Nanobody design against the twitching motility protein PilT

This site on PilT from Oscillospiraceae poses a problem of mixed chemistry. Its largely helical surface carries several acidic side chains and a lysine beside glycines and nonpolar groups. A binder that covers it must compensate the charged groups for the water they lose while also fitting the uncharged surface between them.

The target sequence, which may be one domain of the protein: MVKLIVGKKGTGKTKQLLDNIKVAVEKDNGSVIFINASDGRMYGVDLSVRLINAKEYTINNYNEFLCFISGASSQNYDITNIFIDGLFKIVGEDLGGLVGFVDGLTKISDKSGIDFTITVSADKQNIPEELYTYIN

The starting nanobody: EVQLLESGGGEVQPGGSLRLSCAASGFTFSNNAMSWYRQAPGKQREWVSVILSTGPTNYAESVKGRFTISRDNAKNTLYLQMSSLRAEDTAVYYCAKPDFDGDSNGGYYWGQGTLVTVKP

Predicted complex (target, then binder):
């Protein structure tokens, strides 16, 4: 399953994501990953959550990010949830390409059972309508 | 080079049906979401439908229950079956491929469009 948390900067998207991480950790029989564009330790998430700073890797666009996520998922069969904050800081602001990114994540989710939750810093009206069904 | 070539447009009476096709080349068709958009004269281009690479579909409210998107991955072809056509469906219909392969400057690759005219 893929879910989007959409809103302008300062609308509480990161807090909503962190609340979802907490729920996943409480329910989860596997690994939870949190990917962002900085040192994730500042968010105070549960110590069991694996933190990835995407800026430490060669990730400049959606395709490279999908390859990174696919590689990570193929090496660890225990992953049940991946949370992504700061998407546009990782891949650049590209609303049109978001459809292809969500399609790519859906393929990984179908194959591996991983649930994805992503924050997107945008007005909902600027999100491609293809993706409205994914907005939570 | 991504190429998208729409066909199947034409004139039809209200309540009629048309099937649009989009022949795709220059990319791995089966790995990509595909969309239909349309643009009526004097209006902005609007989303009609999407089919994901894994099969799920979705539709704009104005066409739900009347239009069906499908794909044939063996033929690299996207389809839009349009039924119960109305005057408001008159538009140029565009096949669209989301762009995620490059420089984050992407939106979509577009075909040249095919005209659908619904007339009494």
């Amino acid at each position: 399953m893929v879910k989007l948390i959409v809103g302008k900067k300062g609308t509480g998207k990161t807090k909503q994501l962190l609340d979802n991480i907490k729920v996943a950790v409480e329910k989860d029989n596997g690994s939870v990953i949190f990917i962002n564009a900085s040192d994730g330790r500042m968010y105070g998430v549960d110590l069991s959550v694996r933190l990835i700073n995407a800026k430490e890797y060669t990730i400049n666009n959606y395709n490279e990010f999908l390859c990174f996520i696919s590689g990570a998922s193929s090496q660890n069969y225990d992953i049940t949830n991946i949370f992504i904050d700061g998407l546009f800081k990782i891949v650049g602001e590209d609303l049109g390409g978001l459809v292809g990114f969500v399609d790519g994540l859906t393929k990984i989710s179908d194959k591996s059972g991983i649930d994805f939750t992503i924050t997107v810093s945008a007005d909902k009206q600027n999100i491609p309508e293809e993706l409205y069904t994914y907005i939570n | 080079e991504v190429q998208l070539l729409e066909s199947g447009g034409g004139e039809v009476q209200p309540g009629g049906s048309l099937r649009l096709s989009c022949a795709a080349s220059g990319f791995t068709f089966s790995n990509n979401a595909m969309s239909w958009y349309r643009q009526a004269p004097g209006k902005q281009r609007e989303w009609v439908s999407v089919i994901l690479s894994t099969g799920p579909t979705n539709y704009a409210e104005s066409v739900k229950g009347r239009f069906t998107i499908s794909r044939d991955n063996a033929k690299n072809t996207l389809y839009l079956q349009m039924s119960s056509l109305r005057a408001e469906d008159t538009a140029v219909y565009y096949c669209a491929k989301p762009d995620f392969d490059g420089d984050s400057n992407g939106g979509y690759y577009w075909g040249q469009g095919t005209l659908v005219t619904v007339k009494p």

All structures and binding outcomes here are computer predictions, based on how a model rates the interface, and none has been measured. Residues are numbered sequentially along each chain, with no antibody numbering scheme.

At the start, the binder's S35, Y37 and Y108 hydrogen bond to target E130, with W47 and V50 packed against it. Binder A33, L52 and S53 meet target D103, while N31 and T54 meet target K107. In CDR3, P98 rests on target V99, and F100 lies among target Y62, N63, L66 and G100. Each swap is made on the best design so far.

1. S35T, in CDR1, makes the design far less likely to bind, by the model. The serine hydrogen bonds to target E130, and with threonine the binder cannot be placed reliably. Threonine keeps a hydroxyl, so its added methyl may crowd the site or turn that hydroxyl away from the carboxylate. The starting design stays.

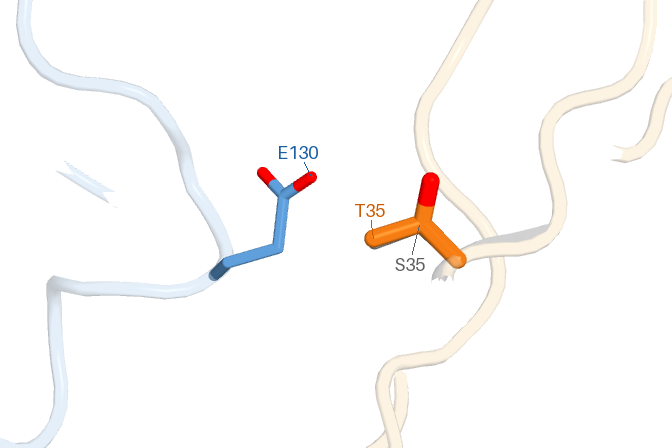
S35T overlaid on the earlier pose beside target E130, with the old side chain in gray, the new one in orange and the target in blue. Only one of the repeated predictions is pictured each time, with dashes for its possible hydrogen bonds; the text goes by what most predictions agree on, which may be fewer bonds.

2. With N31D, also in CDR1, the model rates binding as less likely. Both residues hydrogen bond to target K107 through the backbone, and the new charge gains no salt bridge. Farther off, binder F100 loses its packing against target Y62 and N63. An extra acid may be unwelcome on this acidic surface, though the local contacts do not explain the loss. N31 is kept.

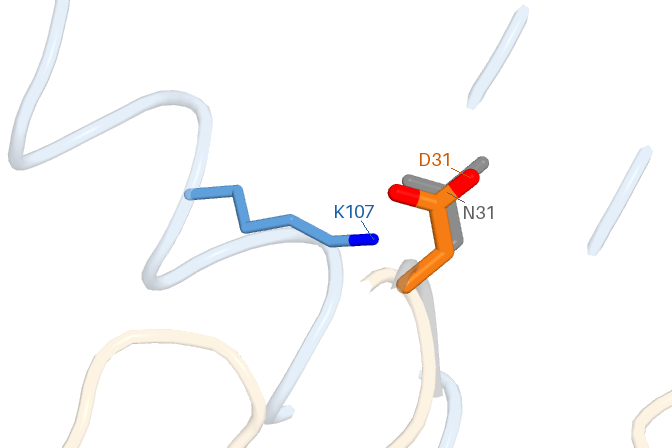
N31D, shown with target K107.

3. P98I, in CDR3, gives a design predicted to be much less likely to bind. Proline sits against target V99, whereas the isoleucine design has no dependable bound arrangement. Both are nonpolar, but proline's ring also restrains the backbone, so the swap may cost the loop its shape or add too much bulk. It is dropped.

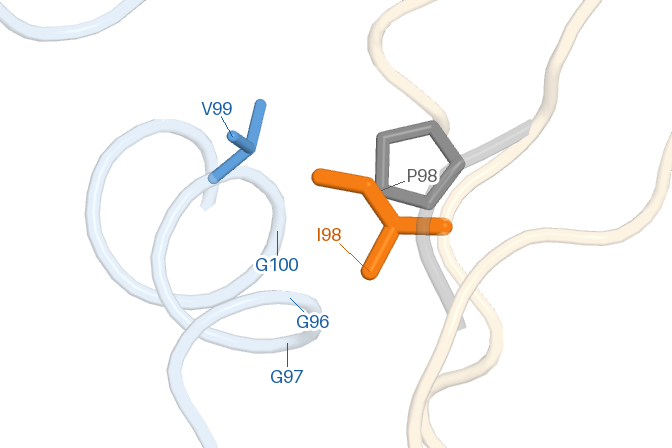
P98I laid onto the earlier pose, with target G96, G97, V99 and G100.

4. P98V puts valine at the same position, and the modelled chance of binding falls far below that of the start. The proline's contact with target V99 again gives way to an uncertain complex. Since a residue close to proline in size also fails, the ring or the absence of beta branching probably matters more than volume. P98 remains.

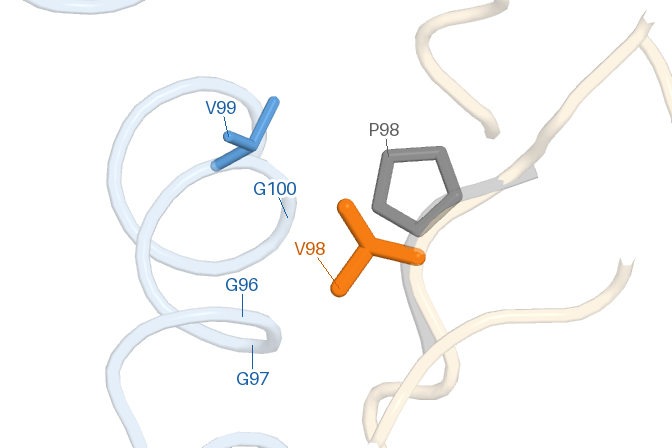
P98V on the earlier pose, near target G96, G97, V99 and G100.

5. The CDR3 swap G102E leaves the binder far less likely to bind in the prediction. The glycine only grazes target N61, and the model finds no convincing placement for the glutamate design. So faint a contact hardly explains the result. The loop may need glycine's flexibility, or it may tolerate another acid poorly between binder D101 and D103. Glycine stays.

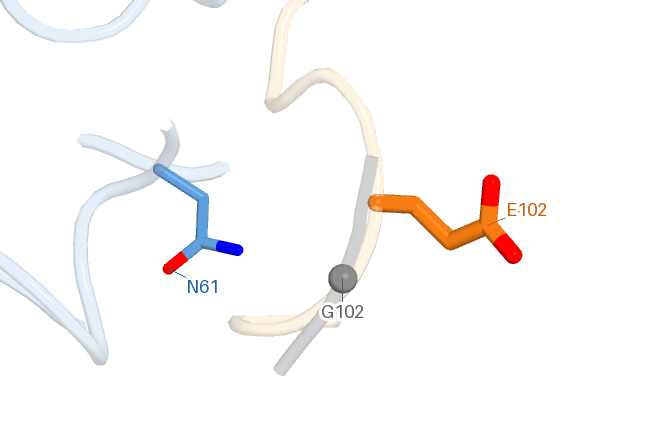
G102E superimposed on the earlier pose beside target N61.

6. After V50H, in CDR2, binding is computed to be much less likely. Valine lies against target E130, and with histidine no trustworthy complex emerges. Histidine can pair with a carboxylate in principle, but its larger, polar ring probably fits badly among the binder side chains already surrounding this one. V50 is retained.

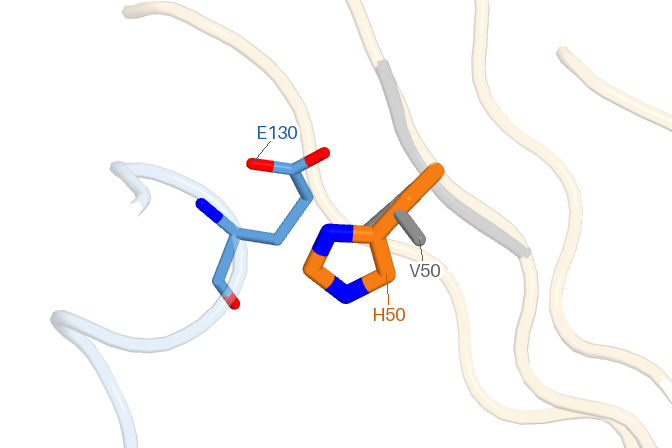
V50H placed on the earlier pose, with target E130.

7. S53N, in CDR2, sharply lowers the predicted likelihood of binding. Serine hydrogen bonds to target D103 through both its backbone and its hydroxyl, while the asparagine design has no settled position on the target. The longer amide may be unable to reproduce that close, paired grip. The start is still the best design so far.

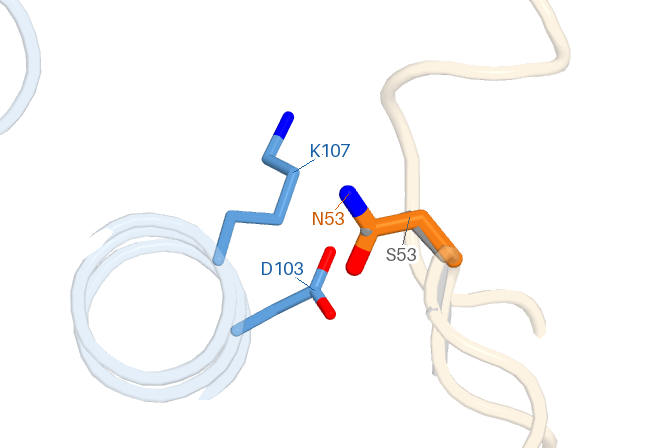
S53N overlaid on the earlier pose, with target D103 and K107.

8. The design carrying N31F in CDR1 is far less likely to bind, according to the model. Asparagine's backbone bonds to target K107, but the new complex is too uncertain for its contacts to be read. Phenylalanine has the same backbone, which suggests that the bulky ring is hard to accommodate. The swap is set aside.

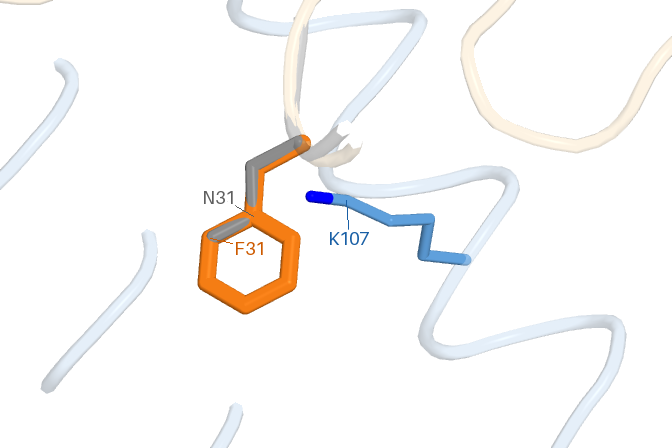
N31F laid onto the earlier pose near target K107.

9. T54I, in CDR2, makes the design far more likely to bind, by the model. Threonine packs against target K107 alone, whereas isoleucine spans target T106, K107 and D110. The larger nonpolar side chain probably covers the carbon portions of these polar helix residues. Elsewhere, binder N58 comes to rest on target T133, and binder F100 loses its packing with target Y62. This becomes the best design so far.

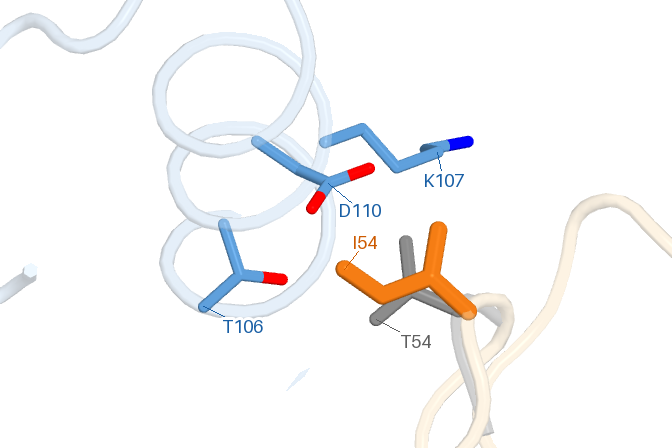
T54I, shown with target T106, K107 and D110.

10. Adding N58L in CDR2 makes predicted binding much less likely than with T54I alone. Asparagine lies against target T133, and the leucine design cannot be docked with confidence. The two side chains are similar in size, so the amide's polarity or flat shape may matter, although no hydrogen bond to the target accounts for this. N58 is kept.

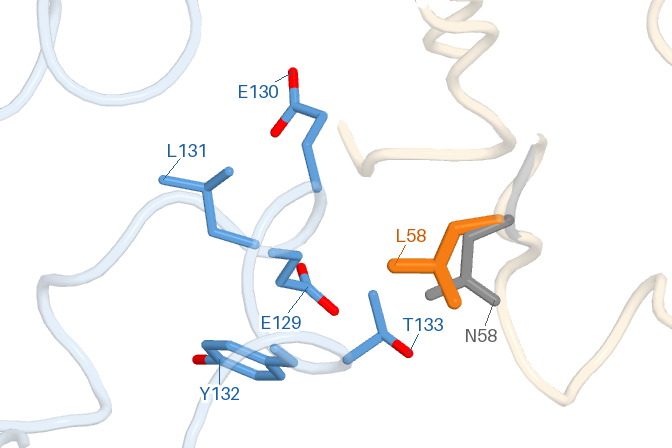
N58L on the earlier pose, beside the target stretch from E129 to T133.

11. With L52S, in CDR2, the model finds the design far less likely to bind. Leucine packs against target D103 and T106, and serine replaces that packing with a hydrogen bond to the same aspartate. Binder N58 leaves target T133, and binder N31 bonds to target K107 through its side chain instead of its backbone. The new polar contact apparently cannot repay the loss of nonpolar cover, so leucine stays.

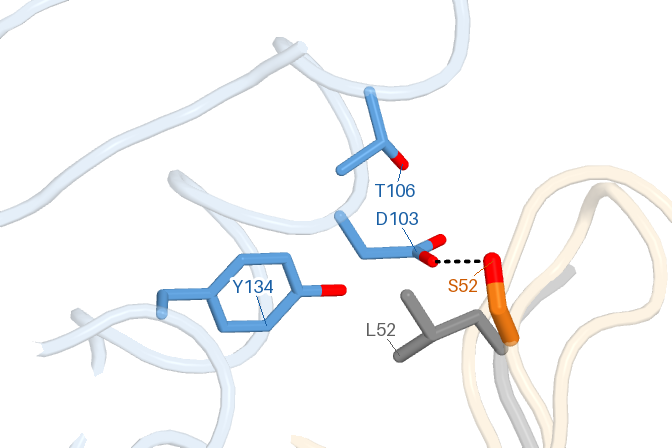
L52S, with target D103, T106 and Y134.

12. D103G changes the binder's own D103, in CDR3, and the predicted likelihood of binding rises. The aspartate just brushes target D94, while glycine makes no lasting target contact. Binder F100 also regains its packing against target Y62. Removing one of two nearby negative charges may relieve repulsion, or glycine may let the loop settle better. The swap is carried forward with T54I.

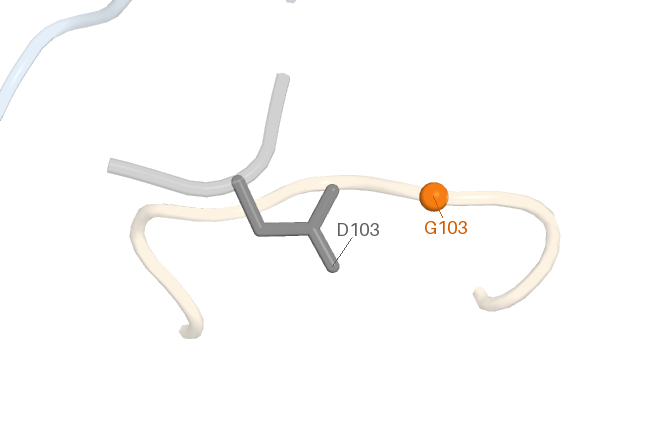
Binder swap D103G, with the old binder laid onto the new pose and no target residue near enough to draw.

13. I54T restores the original CDR2 residue, and the design is less likely to bind by the model's estimate. Isoleucine's contact with target T106, K107 and D110 shrinks to K107 alone. This mirrors design 9 and supports the inference that broader packing along the helix helps, with or without the CDR3 glycine swap. I54 stays.

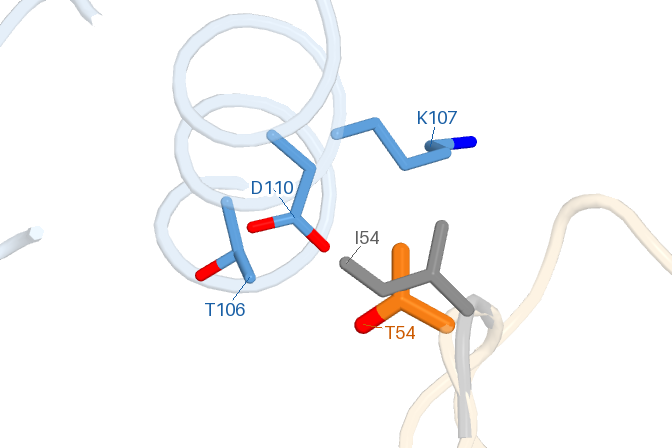
I54T, shown with target T106, K107 and D110.

14. For S53F, in CDR2, the prediction is that binding becomes much less likely. Serine's backbone and side chain both bond to target D103, and with phenylalanine the model offers no reliable complex. The ring has no hydrogen bond donor and needs far more room. Taken with S53N, this suggests a need for both small size and a hydroxyl. Serine is retained.

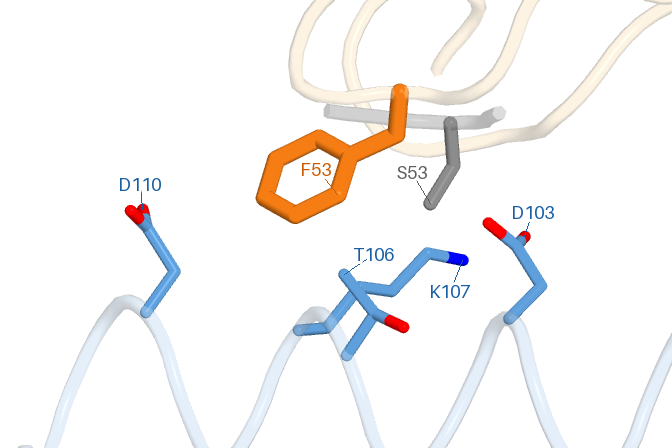
S53F, with target D103, T106, K107 and D110.

15. G107L, in CDR3, leaves the design about as likely to bind as the best so far, by the model. Glycine skims target G96, and leucine finds no steady partner, though binder Y108 now packs against that target glycine. The added side chain seems to be tolerated without joining the interface. It is not carried forward.

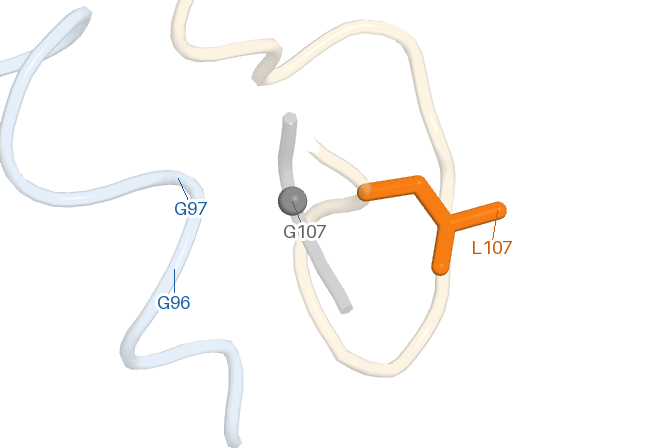
G107L beside target G96 and G97.

16. N31S, in CDR1, makes little difference to the computed chance of binding. Serine keeps the backbone hydrogen bond that asparagine makes to target K107. Set beside the aspartate and phenylalanine designs, this suggests that a small, neutral, polar residue is enough here. The best design so far keeps N31.

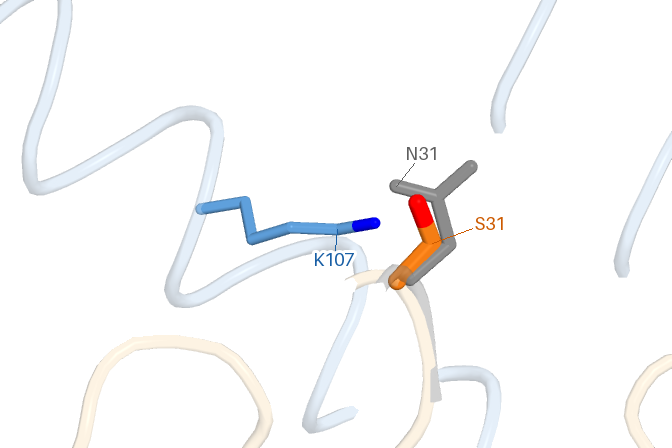
N31S, shown with target K107.

17. With G107T, in CDR3, the model judges binding about equally likely. Glycine's faint touch on target G96 gives way to a threonine with no consistent target contact. The backbone of neighbouring binder G106 gains a hydrogen bond to target D94, without evident benefit. As with leucine, the side chain appears to contribute little, and G107 stays.

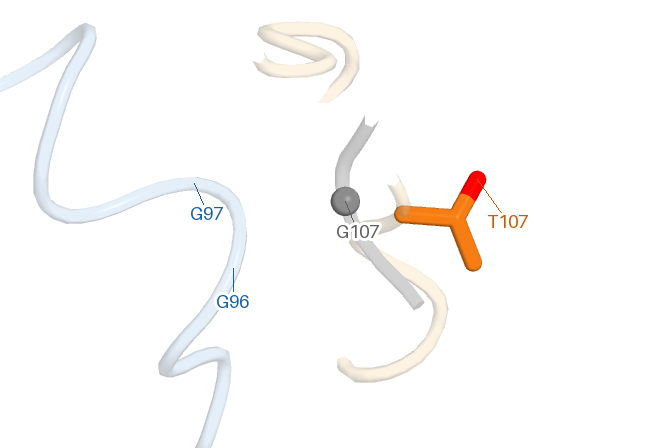
G107T beside target G96 and G97.

18. The CDR3 swap F100V yields a design that is more likely to bind, in the model's assessment. In the best design so far, phenylalanine packs against target Y62, L66 and G100. Valine gives up L66, packs against target Y62, N63 and G100, and forms backbone-to-backbone hydrogen bonds with Y62 and N63. Binder D101 gains a backbone hydrogen bond to target N61, while binder Y108 loses its packing against target E130. The smaller side chain probably lets the loop draw close enough to pair with the target's main chain. The swap is kept.

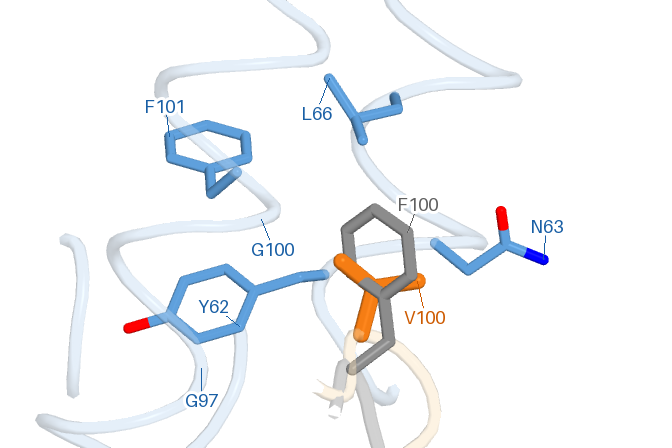
F100V among target Y62, N63, L66, G97, G100 and F101.

The best design overall combines T54I, D103G and F100V, and is predicted to be far more likely to bind than the start, with a confidently modelled interface.

Its sequence: EVQLLESGGGEVQPGGSLRLSCAASGFTFSNNAMSWYRQAPGKQREWVSVILSIGPTNYAESVKGRFTISRDNAKNTLYLQMSSLRAEDTAVYYCAKPDVDGGSNGGYYWGQGTLVTVKP

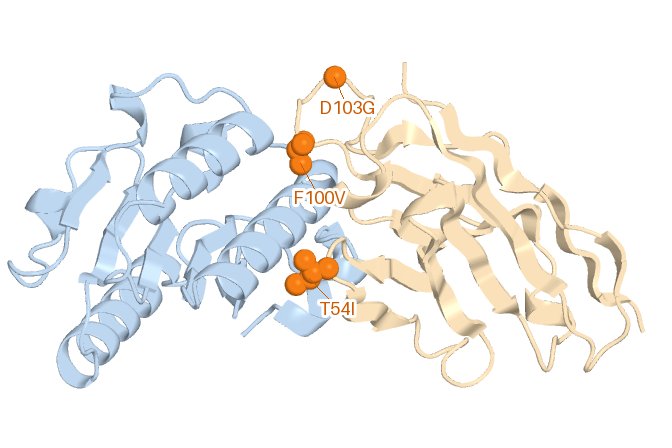
The whole final complex, with the target in pale blue, the binder in pale orange and the side chains that differ from the start as orange spheres.

The predictions favor a binder that holds two target carboxylates with closely fitted polar groups and surrounds them with nonpolar side chains. Target E130 takes hydrogen bonds from binder S35, Y37 and Y108, with W47 and V50 alongside, though of these only S35 and V50 are tested by swaps. Target D103 takes hydrogen bonds from binder S53 and the A33 backbone, under the cover of L52. The model prefers serine at 35 and 53, valine at 50 and leucine at 52 to each replacement tried.

Around these anchors, it favors a nonpolar side chain at binder position 54 that can span target T106, K107 and D110, as isoleucine does, and it favors keeping asparagine at 58. In CDR3 it prefers proline at 98, glycines at 102 and 103, and a compact valine at 100, whose backbone pairs with target Y62 and N63. Binder position 31 accepts asparagine or serine, and 107 accepts glycine, leucine or threonine.

The predictions argue against added bulk at binder positions 31, 35, 50 and 53, against replacing the proline at 98, and against trading the packing of L52 for a hydrogen bond. They also disfavor acidic side chains at binder positions 31, 102 and 103, plausibly because this face of the target already carries so much negative charge.